Mutations of a nanobody at the helix and strand surface of a bacterial deaminase

The surface covered by the nanobody consisted of the N-terminal helix and a nearby β-strand of its target, a CMP/dCMP-type deaminase domain-containing protein from Oceanobacillus zhaokaii. All structures and binding changes described here came from a computational model that evaluated predicted interfaces, and none was measured.

Target sequence: MYTNAIRHTQEQLQTDDLSGYIMYASGEPCPMCLTAMYFAGIEKVYYCASVDAAAEVGLGEPKMIYEDLQITKAERSLSMVQMPLNEGQENPMKLWKERS

Starting nanobody sequence: QVQLVETGGGLVQAGGSLRLSCAASGNISSLSIMGWYRQAPGKQRELVAAINSNGVLLYADSVQGRFTISRDNAKNAVYLQMNSLTPEDTAVYFCNAKDIDYEDLRELADYWGQGTQVTVSS

Predicted starting complex, target first:
Amino acid sequence: MYTNAIRHTQEQLQTDDLSGYIMYASGEPCPMCLTAMYFAGIEKVYYCASVDAAAEVGLGEPKMIYEDLQITKAERSLSMVQMPLNEGQENPMKLWKERS
Amino acid sequence: QVQLVETGGGLVQAGGSLRLSCAASGNISSLSIMGWYRQAPGKQRELVAAINSNGVLLYADSVQGRFTISRDNAKNAVYLQMNSLTPEDTAVYFCNAKDIDYEDLRELADYWGQGTQVTVSS
């Protein structure tokens, strides 16, 4: 299943609320497309080929990412390191809040 | 420039069926998604169903299981098979086609048909 085809549809519609819509796709959404569906408010997707089936034919990246998201951050293949602010550094989350 | 021509609307009894057709003509090489919207009197236009060039489908909850969208890519045509119609399906149905810059996430063009009336009597 091509995750790009699902993403293409989501990208075209991403500025609209899609609550109340049902999507049909030939394959399970990749994590990127799934995130777009959440932001759009889609609550139901029917698909044919799973990420497991895609992995069996060499398209395993979505499956690996889904599995990675279910484990603790320290164990993931993508290393993410929190670097807390030092005294005197400007807090970007405080700046964002003040601009909202 | 793309021109969209709808056919297949009309009057039908509740429980009946209609098939809407929409053909795109003109410079059509870049159409990425096609679909059907409808607008009932006093209501906002709403998306009923859409299909992209790769066959991904989107349906409104209210028509799921009753309506089927399909696309003939060679003809740049889109169809809406409407079964089990009810009076609440009465509306003007509009064909829509969009050309999207896939990498830039910009809509390059948005085309609409003139609309076709569907009236479902009880």

Residues were numbered sequentially along each chain, not by an antibody numbering scheme. In the starting model, binder L57, Y59 and D61 formed backbone hydrogen bonds with target Y24, I22 and G20, respectively, running alongside the strand as in a β-sheet. Binder V56, L58 and the framework residues L47, A60 and Q64 added side-chain contacts there. On the helix, binder N52 hydrogen-bonded to target T9, while binder I33, K98, I100, Y102 and L105 lay against the patch formed by target H8, E11 and Q12. Each mutant was made from, and compared with, the best design up to that point, called the working design.

Mutant 1. N52T, L58W and K98F together came out far behind in the prediction. Binder N52 had hydrogen-bonded to target T9, L58 had rested on target Y21 and M23, and K98 had lain against target Q12. The mutant could not be placed reliably, so its new contacts were unknown. Tryptophan may have been too bulky for the leucine's site, but no one mutation could be singled out.

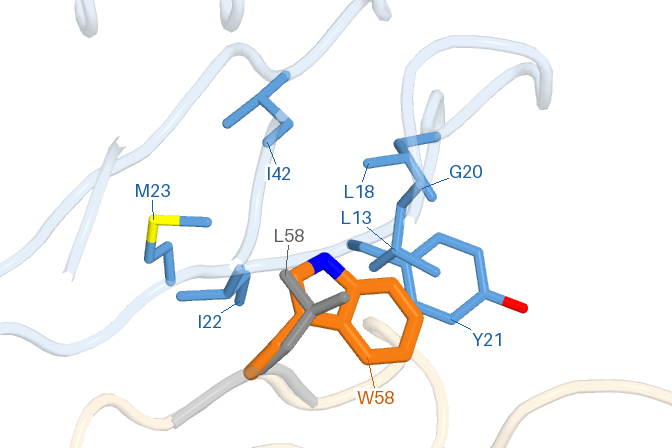
L58W near target Y21 and M23, with the mutant laid onto the earlier pose and the old side chain in gray, the new one in orange and target residues in blue. These views use one predicted model apiece and draw its polar contacts as dashes; a bond that most other predictions lack is treated as absent in the text.

Mutant 2. With N52Y, Y59A and I100V, predicted binding was essentially unchanged. Binder Y52 traded the hydrogen bond to target T9 for packing on target A5, and V100 kept target H8 but lost Q12. Binder A59 gave up contact with target Y24 yet retained the bond to target I22, which needs only main-chain atoms. The pose shifted: binder I33 moved from target Q12 to H8, binder Y37 and V56 reached target Q12 and Y2, respectively, and binder Q64 lost its hydrogen bond to target Y24. Gains and losses apparently balanced, and the mutations were not kept.

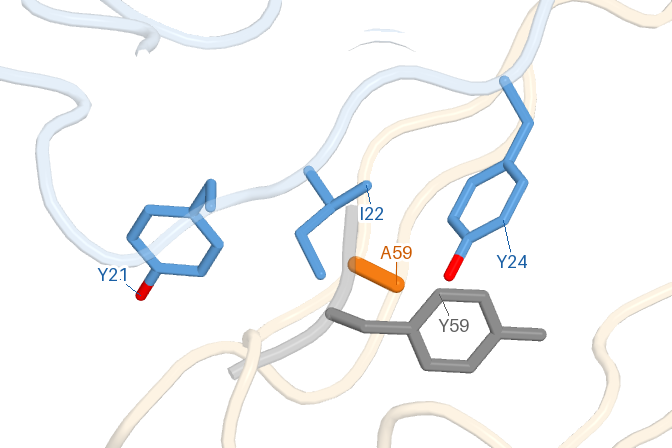
Y59A shown with target Y21, I22 and Y24.

Mutant 3. L58I alone gave a poorer predicted binder. In CDR2, the leucine had fitted against target Y21 and M23, whereas the isoleucine mutant had no dependable binding position. The two residues are equal in size and similarly hydrophobic, but isoleucine branches next to the backbone. This suggested that the site was sensitive to side-chain shape as well as to nonpolar character.

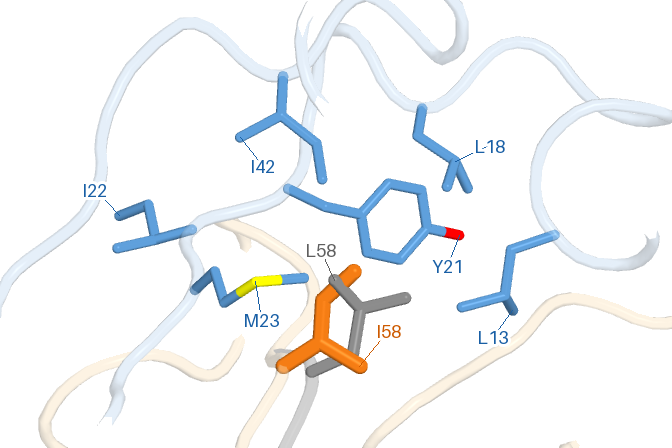
L58I among target L13, L18, Y21, M23 and I42.

Mutant 4. S32D, L58N and I100L greatly reduced predicted binding. Binder S32 in CDR1 had only grazed target Q12, and I100 in CDR3 had contacted target H8 and Q12. The model found no convincing arrangement for the mutant. Asparagine at 58 would put a polar amide against target Y21 and M23, a plausible liability given mutant 3, although the other mutations could have contributed.

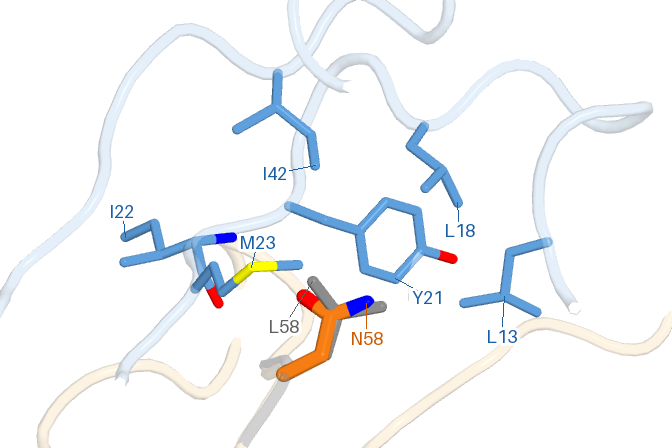
L58N beside target Y21 and M23, with the mutant superposed on the earlier pose.

Mutant 5. The combination of N52P, I100Y and L105G finished about level with the working design in the prediction. Binder P52 sat against target A5, replacing the hydrogen bond to T9. Binder Y100 only brushed target H8 and E11, where isoleucine had packed against H8 and Q12, and G105 lost the leucine's contact with target E11 and just skimmed R7. These original helix contacts therefore seemed dispensable, at least in this combination. The mutations were not adopted.

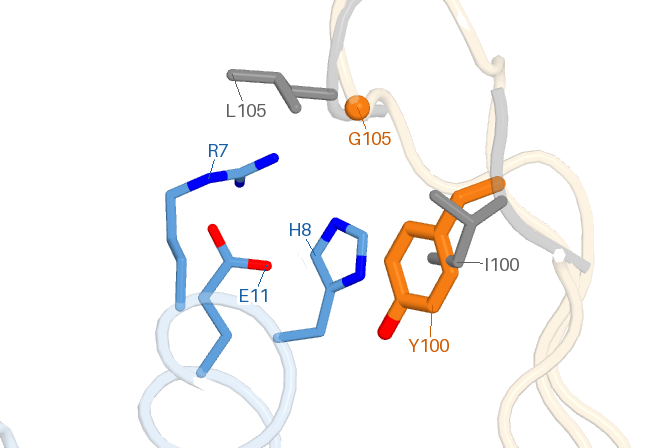
I100Y and L105G near target R7, H8 and E11, with the old binder laid onto the new pose.

Mutant 6. V56K, Y102D and L105Q made a much poorer predicted binder. The original residues had lain against target M23, H8 and E11, respectively, and the mutant's position was too uncertain to assign new contacts. All three mutations replaced largely nonpolar surface with charged or polar groups. Lysine beside target M23, or aspartate in the neighborhood of target E11, may have been unfavorable, but their effects were not separated.

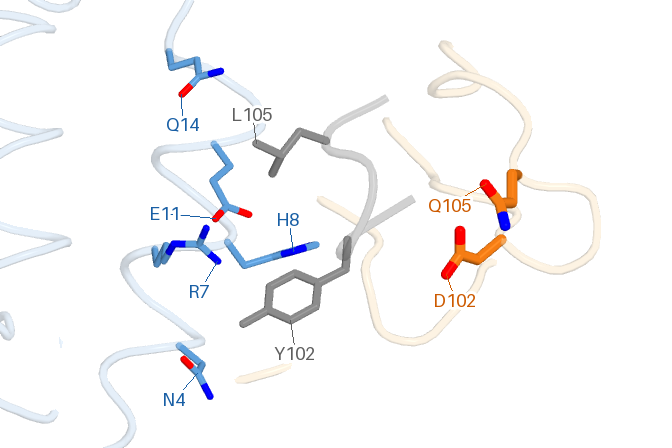
Y102D and L105Q near target R7, H8 and E11, with the mutant placed in the earlier pose.

Mutant 7. For I33Y, V56I and Y59N, predicted binding was reduced. Binder I33 had contacted target Q12, V56 had contacted target M23, and Y59 had bonded to the target I22 backbone while resting on Y24. No trustworthy complex emerged. Since mutant 2 had tolerated losing the ring at 59, that loss alone was an unconvincing explanation. Added bulk at 33 or 56, or the asparagine itself, remained possible causes.

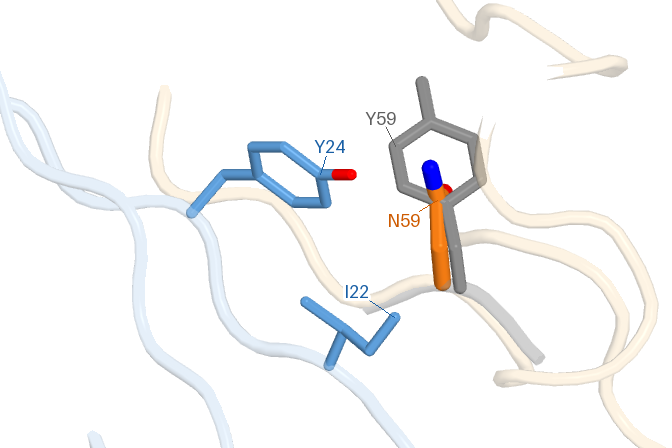
Y59N shown with target I22 and Y24.

Mutant 8. The single mutation L57Y came out behind in the prediction. Binder L57 in CDR2 had engaged target Y24 through both a backbone hydrogen bond and side-chain packing, and with tyrosine the binding mode became uncertain. Tyrosine can form the same backbone bond, so the cost probably came from how its larger, rigid ring fitted in place of leucine.

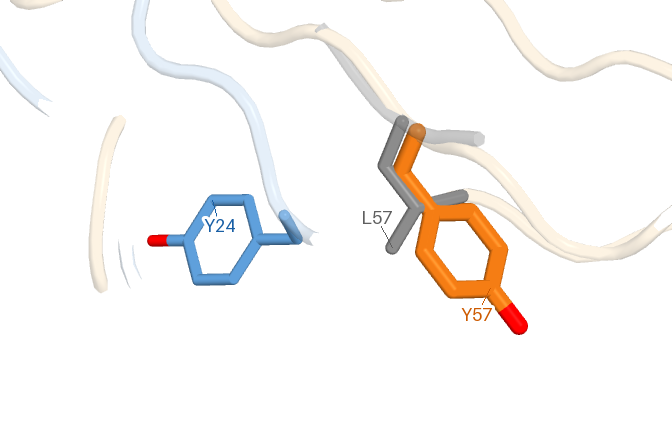
L57Y next to target Y24.

Mutant 9. L57P, Y102G and L105F left the design far behind in the prediction. They replaced binder side chains that had contacted target Y24, H8 and E11, respectively, and no reliable placement was found. Proline lacks an amide hydrogen and fits poorly in β-strands, so it could have disrupted the pairing at 57. The two CDR3 mutations may also have played a part.

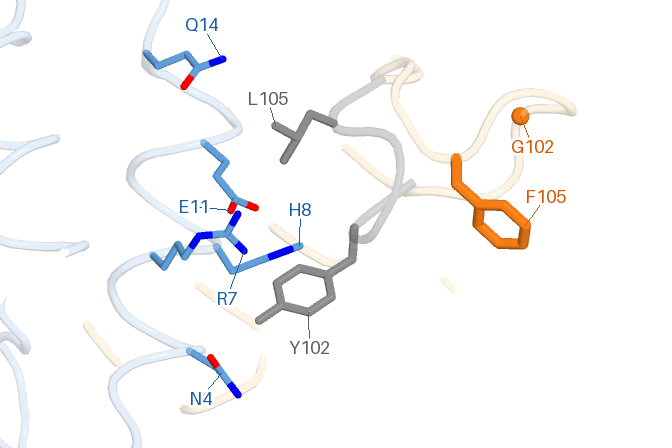
L105F and Y102G near target R7, H8 and E11, with the mutant overlaid on the earlier pose.

Mutant 10. With L57T alone, predicted binding was sharply reduced. The leucine's contacts with target Y24 gave way to a poorly defined complex. Threonine generally suits β-strands, but it is shorter and more polar than leucine. The result suggested that strand preference could not substitute for nonpolar packing against the target's ring.

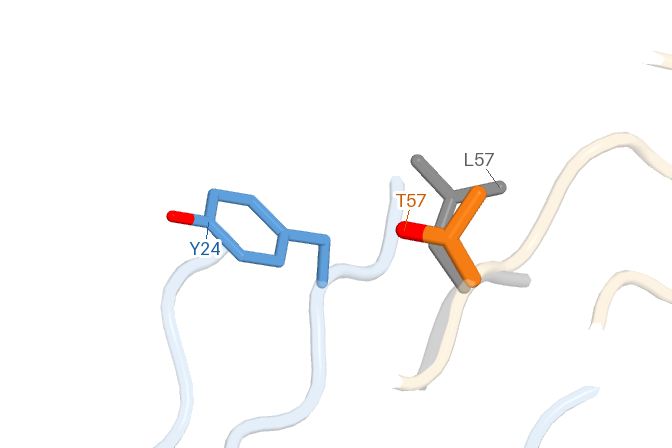
L57T beside target Y24, with the mutant laid onto the earlier pose.

Mutant 11. N52R, L58I and Y102I produced a far poorer predicted binder. The model could not settle on a position for it, leaving the fate of the original contacts with target T9, Y21, M23 and H8 unknown. L58I had already been unfavorable alone. The larger drop here suggested a further cost from the long, charged arginine at 52, the isoleucine at 102, or both.

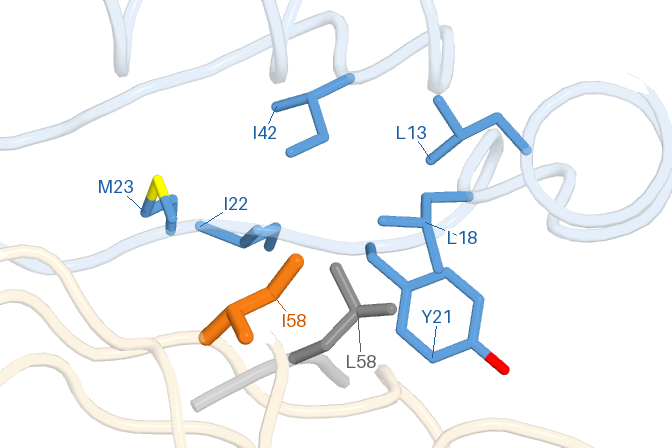
L58I surrounded by target L13, L18, Y21, M23 and I42.

Mutant 12. L57N by itself fell far behind in the prediction. Again, no credible arrangement replaced the one in which binder L57 had met target Y24. Asparagine roughly resembles leucine in outline but ends in a polar amide. Taken with the tyrosine and threonine mutants, this pointed to a preference for a medium-sized aliphatic side chain at 57.

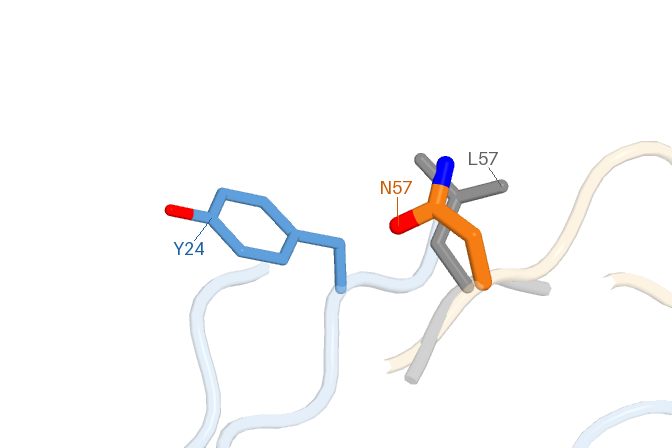
L57N next to target Y24, with the mutant superposed on the earlier pose.

Mutant 13. N52I, I100F and Y102E left predicted binding about the same. Binder I52 lay against target A5 in place of the hydrogen bond to T9, F100 kept only target H8, and E102 made no lasting contact. In the shifted pose, binder I33 moved from target Q12 to H8, while binder V56 and L58 picked up target Y2 and T9, respectively. As in mutants 2 and 5, the bond from 52 appeared replaceable by packing, without net benefit. The working design was retained.

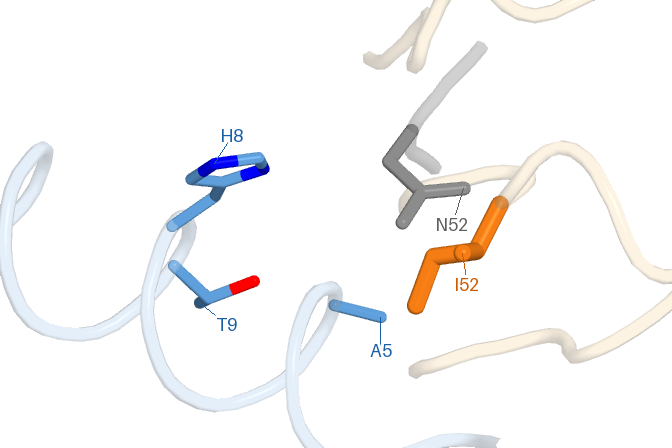
N52I shown with target A5, H8 and T9.

Mutant 14. Y102H made no appreciable difference to predicted binding. Binder Y102 in CDR3 had rested on target H8, whereas the smaller histidine had no consistent partner. Because this mutation was tested alone, it indicated that the tyrosine's contact contributed little. It was not carried forward.

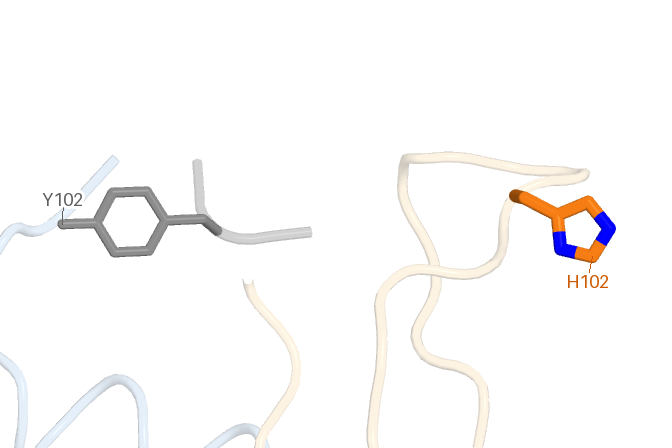
Y102H, with the old binder laid onto the new pose and no target residue close enough to be drawn.

Mutant 15. K98N, Y102S and L105Y together came out far ahead in the prediction. Binder N98 contacted target H8, where the lysine had contacted Q12. Neither S102 nor Y105 held a steady contact, so their predecessors' packing on target H8 and E11 was lost. The pose shifted, with binder I33 leaving target Q12 for N4 and H8, framework Y37 reaching target Q12, and binder V56 leaving target M23. The shorter, neutral residue at 98 may have let the helix seat differently, but no mutation was isolated, and similar movements in mutant 2 had brought no gain. The contacts thus only partly explained the result. All three mutations entered the working design.

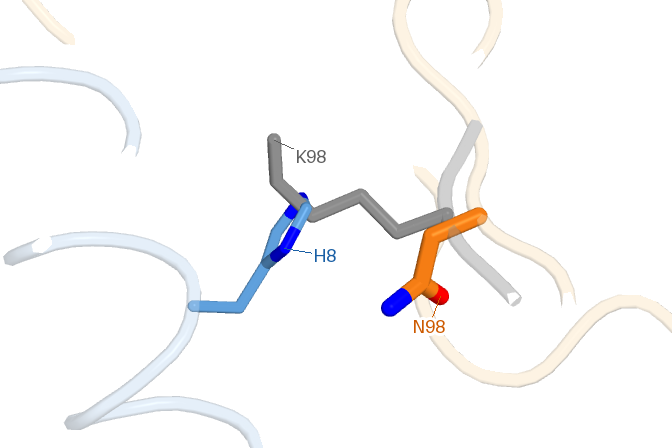
K98N beside target H8, with the old binder laid onto the new pose.

Mutant 16. Introducing I33L, L57T and N98K into the new working design greatly reduced predicted binding. Binder L33 contacted target T9 and Q12 instead of N4 and H8, and the restored K98 returned from target H8 to Q12, adding a hydrogen bond involving the backbone. Binder T57 kept its backbone bond to target Y24 but no longer packed against it, consistent with a role for the leucine side chain. As the pose shifted, binder Y37 and R45 lost their contacts with target Q12, and binder L47 lost target T9. L57T had been costly alone, so the decline could not establish the importance of 33 or 98. The mutations were discarded.

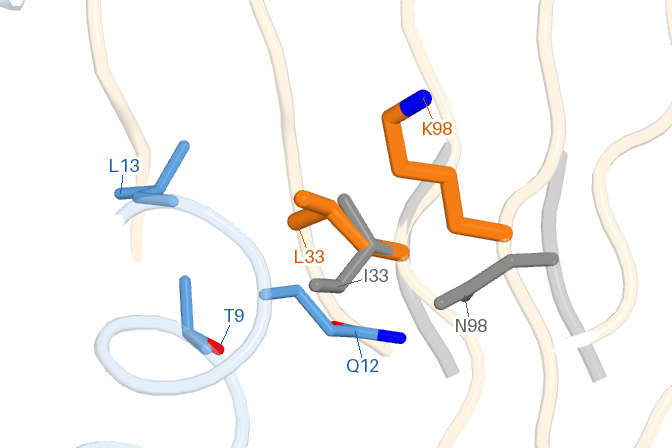
I33L and N98K near target T9, Q12 and L13, with the old binder placed in the new pose.

Mutant 17. D110Y gave a better predicted binder. Binder D110 in CDR3 had hydrogen-bonded to target Q12, and the tyrosine packed against that residue instead. Binder N96 and framework W112 gained hydrogen bonds to target Q12, N96 also packed against it, and binder R45 lost its bond to the Q12 backbone. The ring probably helped enclose the glutamine while leaving its amide free to take other partners. The mutation was kept.

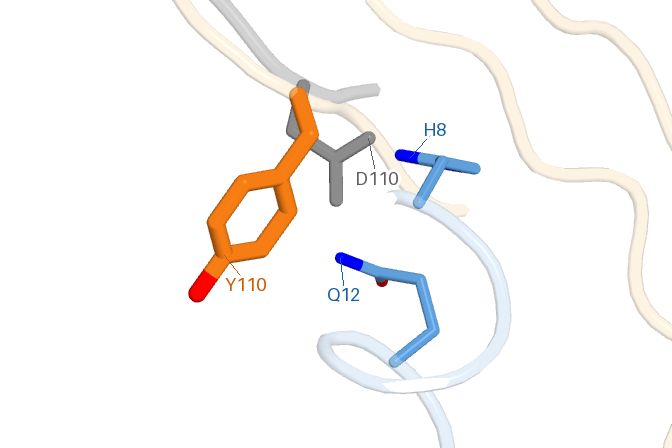
D110Y shown with target H8 and Q12.

Mutant 17 was the best design overall, carrying K98N, Y102S, L105Y and D110Y. Its predicted binding was much improved over the start, although the modelled interface was only moderately confident.

Final nanobody sequence: QVQLVETGGGLVQAGGSLRLSCAASGNISSLSIMGWYRQAPGKQRELVAAINSNGVLLYADSVQGRFTISRDNAKNAVYLQMNSLTPEDTAVYFCNANDIDSEDYRELAYYWGQGTQVTVSS

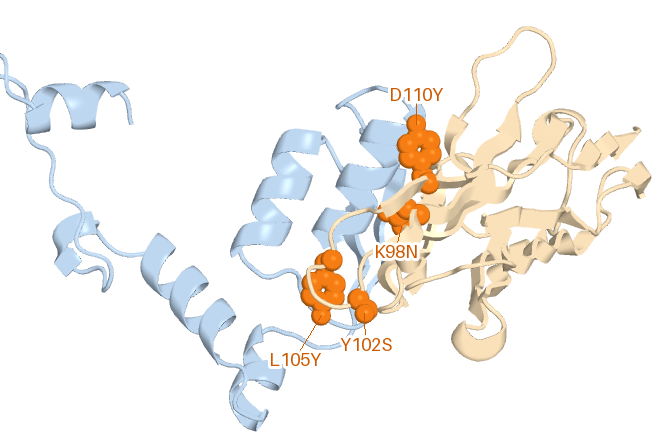
The whole final complex, with the target in pale blue, the binder in pale orange and side chains that differ from the start as orange spheres.

Along the target's strand, the predictions favored backbone pairing of binder 57, 59 and 61 with target Y24, I22 and G20, supported by contacts from binder L47, A60 and Q64. The clearest side-chain preferences were for leucine at 57, against target Y24, and leucine at 58, against target T9, Y21 and M23. Every mutant that changed either one was a poorer predicted binder, and single mutations argued against tyrosine, threonine or asparagine at 57 and isoleucine at 58.

On the helix, the predictions favored surrounding target Q12 with aromatic residues and neutral hydrogen-bond partners, namely binder Y37, N96, Y110 and W112, with tyrosine preferred to aspartate at 110. The best design also placed binder I33 and the small, neutral N98 against target H8, though their individual contributions were unresolved. Binder N52 and N54 bonded to the target M1 backbone, and V56 lay against target Y2 and A25. Positions 52, 100, 102 and 105 each accepted very different side chains in some combinations, while binder E107 near target E11 remained an untested, possibly unfavorable pairing of like charges. Above all, the predictions favored adjusting CDR3 around the helix while leaving the two strand-facing leucines intact.